# Side-chain replacements in a minibinder against germin-like protein 8-11

The surface that the binder covers on germin-like protein 8-11 from *Salvia hispanica* consists largely of β-strands, with hydrophobic side chains bordered by polar and charged ones. The binder, 69 residues long, lays four strands against it. Every structure and binding effect described here is a computational prediction, not a measurement.

Target sequence: MAGLNRPGPFNPYGVTFSLASVATTPGFNTQGQTSLYAELAPYGIFPPHIHPRASEIIYVIEGSVEVGFVTTFPDYKYYSKVIKRGDVFLFPVGLVHTVRNVDRGKSVTLSSLNSQNPGIVFLPDSLYAAKPPINSSYLARASKLDENTVKDLQTKMWFA

Starting binder: GPKILETTTTTFVFYLDKDNPDKKIVLTVVQVLYEDGDYRYRVTTVTIEDKQDGKVLTVTVQETENLNQ

Backbone model:
């Protein structure tokens, strides 16, 4: 049995979470599970992110969250929904997905990810907190920002 | 028929109130790997039992892999 302790204080995005992973006996291509327990303060967000190696089923224990994902090139379609206690939502493997608290109070979620090592890539962090830094002129062109804005973003503290 | 290659079961328990161990959520994940012809299927069934109100939800996700491309 893998148990989870309550997570620590909220971070600046209004999120705190705990992960537990269980590796299964080696076999064919099906291995392991990760569970994520998360609390979101009012106004709390998980920034847009990807789990490269797992799909994710999210269940709302308390409150309500807006959840969604963006499909691949070329359509980049955003599917979203507000879900509340007792509801579930599926984030397909590898897609950019979004979670934000839309409740007046705290929201609490539980997720199941179908890998012991799902991975996580927070999109803003991957662009602006990469080490060594991605060339700021390249990012400015790619993002349609002026270069000084990109250089400023590269000095910020991000989610992780 | 389909050939079952592997079945795994994993249980996670989340205690919501340290003073009341009956307030918990039990998450049980059953993962079954099947092979049928040129395809391999991974079926994940998640059962969520919310002991706070006795609610039980089951969600199944199927993923398919073409072995021959």

Each trial alters the running best, initially the starting binder, and is compared with it. Replacements are always in the binder, and target residues are identified as such.

## Trial 1: L57I

Leu57, in the binder's fourth strand, packs against target Tyr59. Should L57I be made, predicted recognition of the target will improve greatly. Ile57 keeps that contact and adds target Val88, suggesting that its branched shape fits this hydrophobic patch better. Elsewhere, binder Leu16 gains contact with target Ile61. L57I is carried forward.

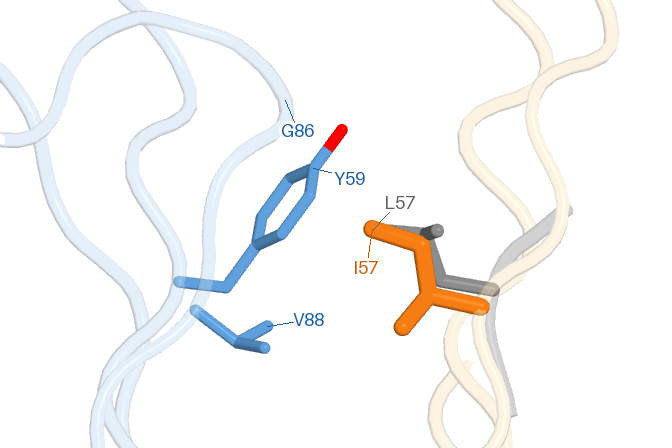
L57I beside target Tyr59, Gly86 and Val88, with the old side chain gray, the new one orange and target residues blue. In every panel, a dashed line is a polar contact in that particular model; the text follows the consensus of the predictions, so the two can differ.

## Trial 2: K55E

Lys55, also in the fourth strand, rests against target Gly86. If K55E goes ahead, the running best is predicted to be by far the better binder. Glu55 finds no steady partner in this model, so packing seems to be surrendered without compensation. Lysine stays.

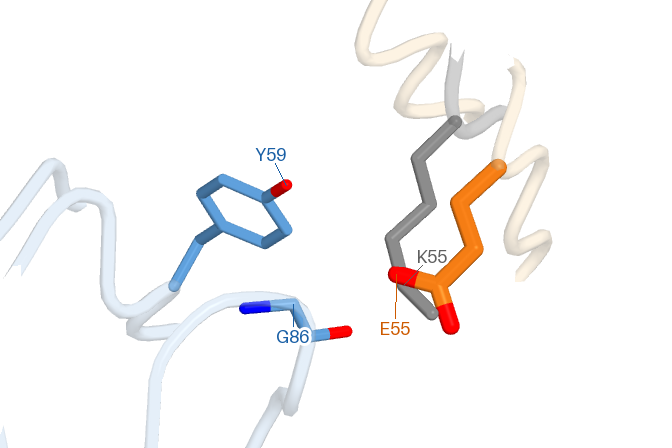
K55E with target Tyr59 and Gly86.

## Trial 3: V26I+T44Y

Val26, in the second strand, has no steady target contact, and Thr44, in the third, only grazes target Asn114. The variant shows a gain in predicted affinity. Ile26 remains out of contact, whereas Tyr44 packs against target Gln33 and Asn114 and hydrogen-bonds to target Gln31 and the Asn114 backbone. Tyrosine's reach is the likelier cause, although the pair is not separated. Both replacements are kept.

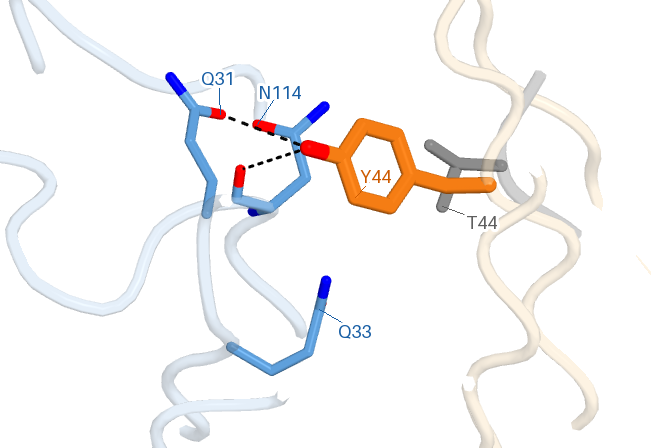
T44Y with target Gln31, Gln33 and Asn114.

## Trial 4: R42E+E63F

Arg42, in the third strand, brushes target Gln31, while Glu63, in the fourth, hydrogen-bonds to target Asn114. Once R42E+E63F is introduced, the design becomes a weaker binder in the model. Glu42 remains peripheral, and Phe63 only skims target Ser55, Val93 and Asn114. The lost hydrogen bond may matter, but either replacement could be responsible. Neither is kept.

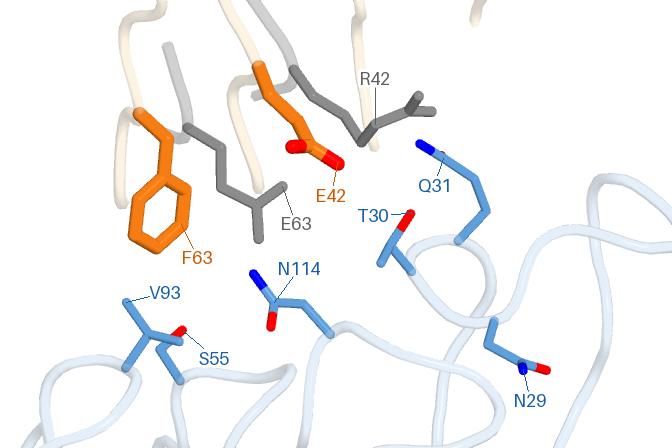
R42E+E63F near target Gln31, Ser55, Val93 and Asn114.

## Trial 5: D50E

Asp50, in the third strand, packs against and hydrogen-bonds to target Tyr59 and forms a salt bridge with target Arg85. Should D50E be made, recognition is expected to deteriorate. Glu50 preserves all three interactions, but binder Lys55 and Ile57 lose their packing. The extra methylene perhaps disturbs these neighbours, and aspartate is retained.

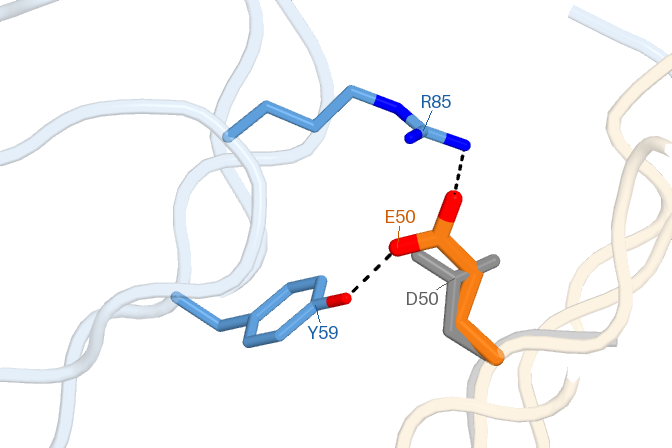
D50E with target Tyr59 and Arg85.

## Trial 6: R42Y+V59S

Arg42 lies at the edge of target Gln31, and Val59, in the fourth strand, packs against target Ile57. If R42Y+V59S goes ahead, the running best will be much the stronger predicted binder. Tyr42 gains packing and a hydrogen bond with target Gln31, but Ser59 scarcely reaches target Ile57. Lost hydrophobic cover may outweigh the new bond, though neither effect is isolated. The pair is discarded.

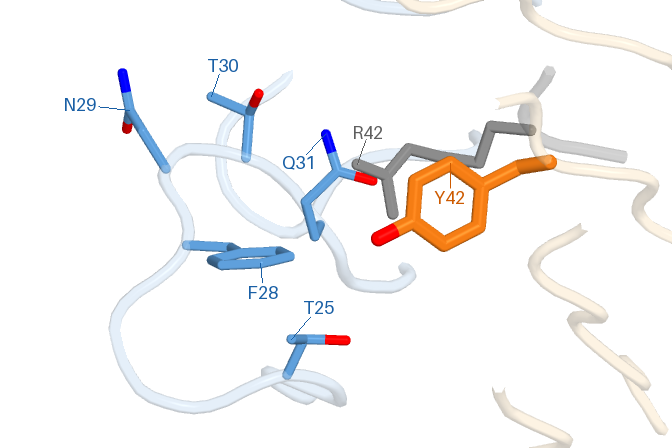
R42Y beside target Asn29, Thr30 and Gln31.

## Trial 7: V46I

Val46, in the third strand, also packs against target Ile57. The V46I variant shows essentially no change in computed affinity. Ile46 makes only glancing contact with target Ile57, Ser112 and Asn114, so the added carbon appears to offer little. Valine stays.

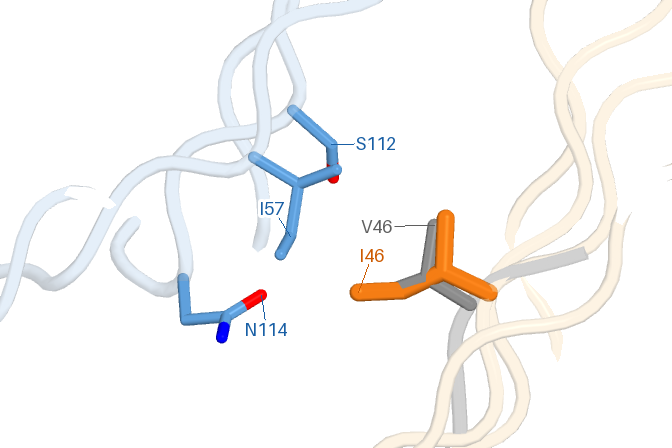
V46I with target Ile57, Ser112 and Asn114.

## Trial 8: Y44V+V46F

Tyr44 engages target Gln31, Gln33 and Asn114, while Val46 covers target Ile57. Once Y44V+V46F is introduced, predicted binding becomes far weaker. Val44 merely brushes target Gln33. Phe46 packs against target Ile57 and Ser112, but binder Val61 loses its contact with target Ile57. Loss of the tyrosine, crowding by the new ring, or both could account for this, and neither replacement is kept.

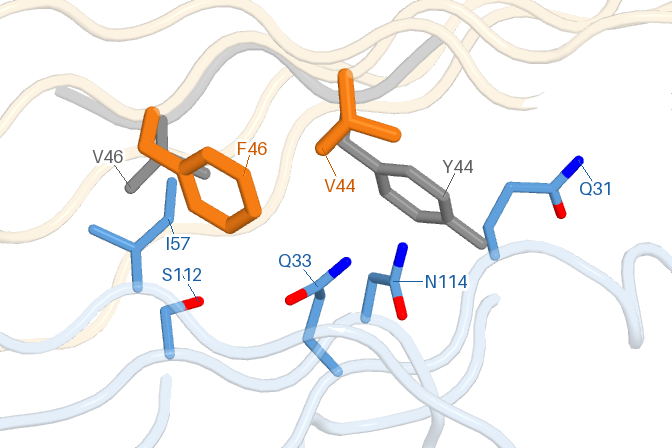
Y44V+V46F with target Gln31, Gln33, Ile57, Ser112 and Asn114.

## Trial 9: V29I

Val29, in the second strand, lies against target Gln33. Should V29I be made, predicted recognition will continue about unaltered. Ile29 makes the same contact, suggesting room for a larger side chain but no reward for it. The running best stands.

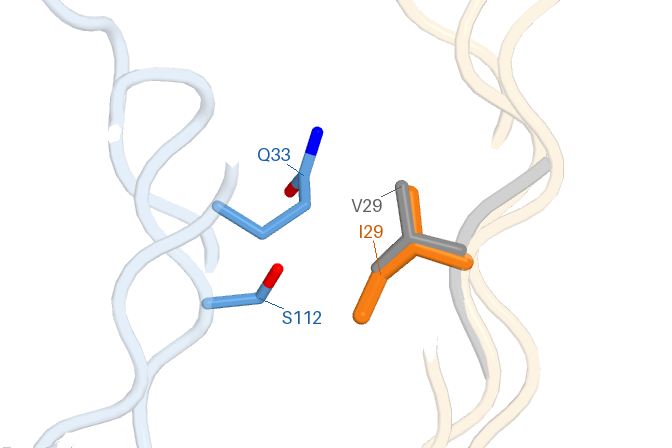
V29I with target Gln33 and Ser112.

## Trial 10: V13D+I25V

Val13, in the first strand, grazes target Ala2 and Gly3, and Ile25, in the second, packs against target Ile61 and Leu110. If V13D+I25V goes ahead, the running best will be roughly matched in predicted binding. Asp13 has no steady contact, while Val25 keeps both partners, which probably explains the tolerance. The pair is not adopted.

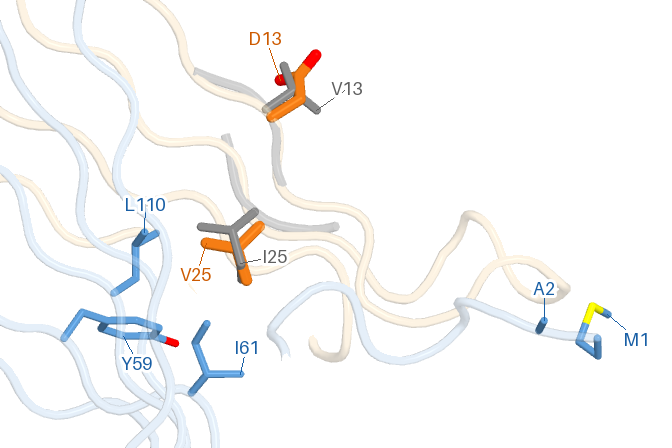
V13D+I25V with target Met1, Ala2, Ile61 and Leu110.

## Trial 11: K55E

Lys55 still rests against target Gly86, now in a binder carrying V26I+T44Y. On this background, K55E gives a gain in predicted affinity. Glu55 forms a salt bridge with target Arg85, while binder Asp53 loses its own, and binder Ile57 shifts from target Tyr59 to Gly86. Glutamate apparently helps when it reaches the arginine, which it does not in trial 2. The contacts do not explain why the background matters. K55E is carried forward.

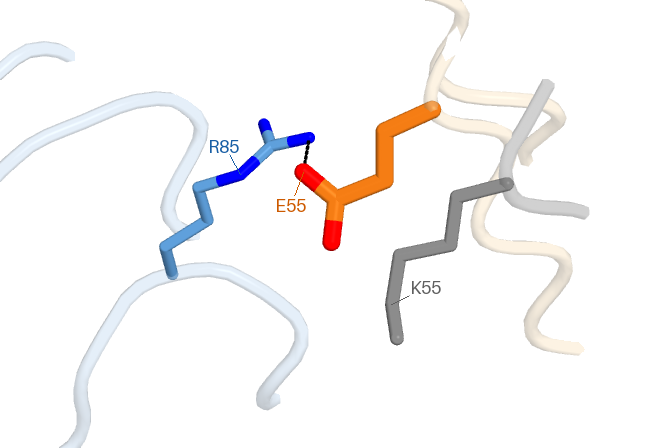
K55E beside target Arg85, with the old binder laid onto the new pose.

## Trial 12: D50Y

Asp50 continues to engage target Tyr59 and Arg85. Once D50Y is introduced, the design is predicted to bind far more weakly. Tyr50 retains the packing and hydrogen bond with target Tyr59 but cannot form the salt bridge, and binder Val46, Ile57 and Val59 lose contacts. Taken with D50E, this suggests that both charge and short length matter. Aspartate stays.

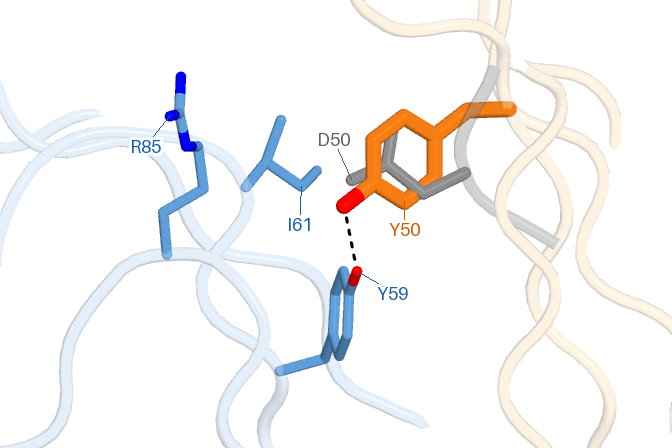
D50Y with target Tyr59, Ile61 and Arg85.

## Trial 13: K18E+L27F

Lys18, in a loop, has no steady target contact, and Leu27, in the second strand, packs against target Leu110 and Ser112. Should K18E+L27F be made, modelled recognition will deteriorate. Glu18 stays out of contact, while Phe27 keeps both partners and adds target Ser111. The contacts offer no clear explanation, and the pair is dropped.

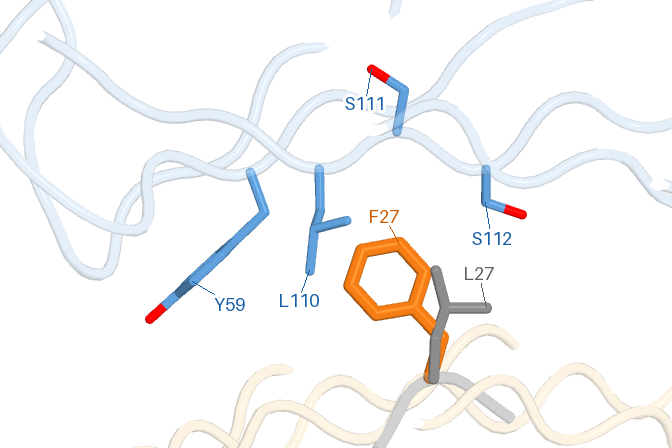
L27F with target Leu110, Ser111 and Ser112.

## Trial 14: F12L

Phe12, in the first strand, packs against target Ala20, Val22, Gln33 and Ser35. If F12L goes ahead, the running best is expected to bind far better than the variant. Leu12 makes only slight contacts, the pose shifts, and binder Thr10 and Leu27 lose packing. The broad ring probably anchors the binder among these mostly small side chains. Phenylalanine is retained.

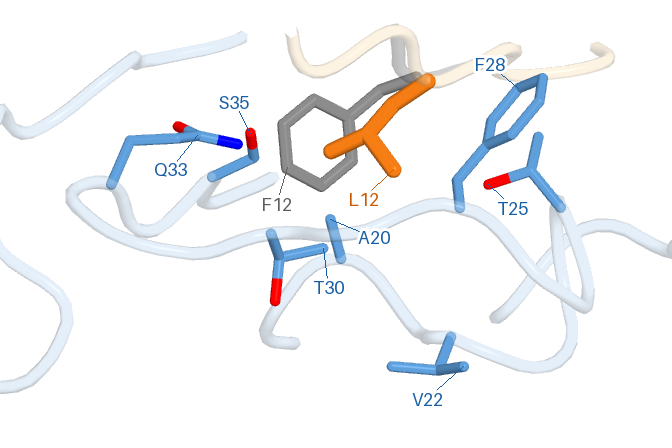
F12L amid target Ala20, Val22, Thr25, Phe28, Gln33 and Ser35.

## Trial 15: L16E

Leu16, in the loop after the first strand, covers target Ile61. The L16E variant shows a large loss in computed affinity. Glu16 gives up that contact and lies close to target Glu62, so repulsion probably compounds the lost hydrophobic packing. Leucine stays.

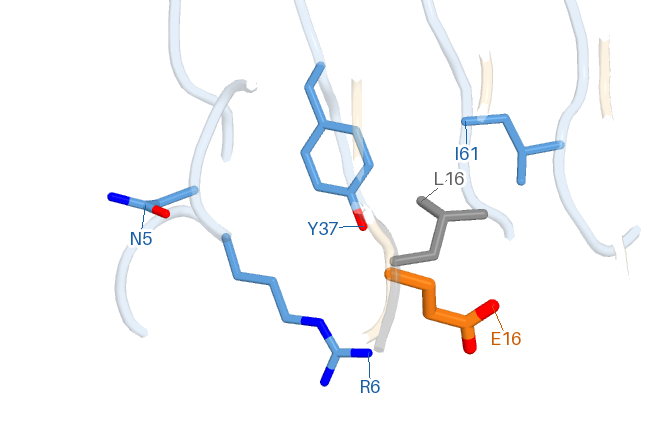
L16E with target Tyr37 and Ile61.

## Trial 16: K18R+Y44F

Lys18 has no steady partner, and Tyr44 in the current model packs against target Asn114. Once K18R+Y44F is introduced, the design becomes a much weaker predicted binder. Arg18 likewise finds no partner, and Phe44 keeps the packing. The missing hydroxyl is a suspect, but Tyr44 shows no steady hydrogen bond on this background and K18R may contribute, so the cause is unresolved. Neither is kept.

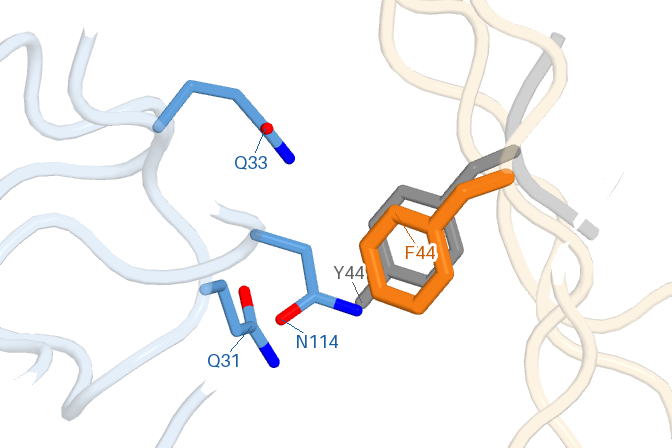
Y44F with target Gln31, Gln33 and Asn114.

## Trial 17: Y44S

Tyr44, packed against target Asn114, is here replaced alone. Should Y44S be made, predicted recognition will deteriorate sharply. Ser44 hardly reaches target Gln33 or Asn114, and binder Ile57 and Val59 lose contacts. A hydroxyl on a short side chain seems to be no substitute for tyrosine's bulk and reach, and the replacement is discarded.

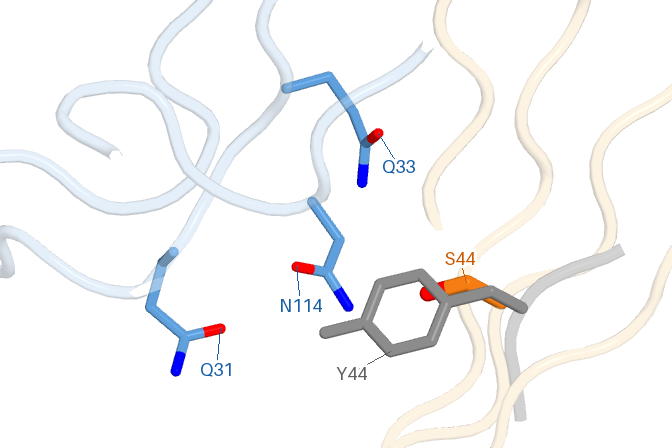
Y44S with target Gln31, Gln33 and Asn114.

## The final design

The overall best carries V26I+T44Y+K55E+L57I. It is predicted to bind far better than the starting design, with a confidently modelled interface.

Final binder: GPKILETTTTTFVFYLDKDNPDKKIILTVVQVLYEDGDYRYRVYTVTIEDKQDGEVITVTVQETENLNQ

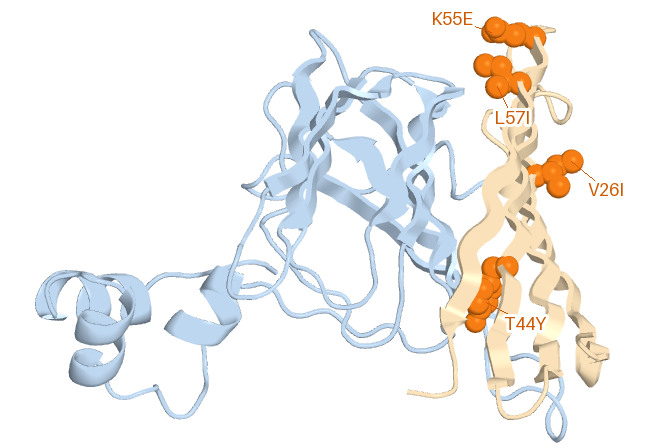
The final complex, with the target pale blue, the binder pale orange and side chains that differ from the start as orange spheres.

## What the target wants from a binder

The predictions favor hydrophobic cover across the target's strands: an aromatic ring at binder position 12 over target Ala20 and Val22, leucine at 16 against target Ile61, and isoleucine at 57 near target Gly86 and Val88. Aliphatic side chains at binder positions 25, 27, 46, 59 and 61 complete this layer over target Ile57, Ile61, Val88 and Leu110. Exchanges between valine and isoleucine at 25, 29 and 46 appear tolerated.

At the polar margins, the predictions favor tyrosine at binder position 44 against target Asn114, and acidic residues facing target Arg85: a short aspartate at 50 and, provided it can form the salt bridge, glutamate at 55.

They disfavor shrinking binder Phe12 or Tyr44, enlarging Asp50, and placing an acid at position 16 near target Glu62. Phenylalanine at 27, 46 or 63 and serine at 59 also warrant caution, though each is tested only in a pair.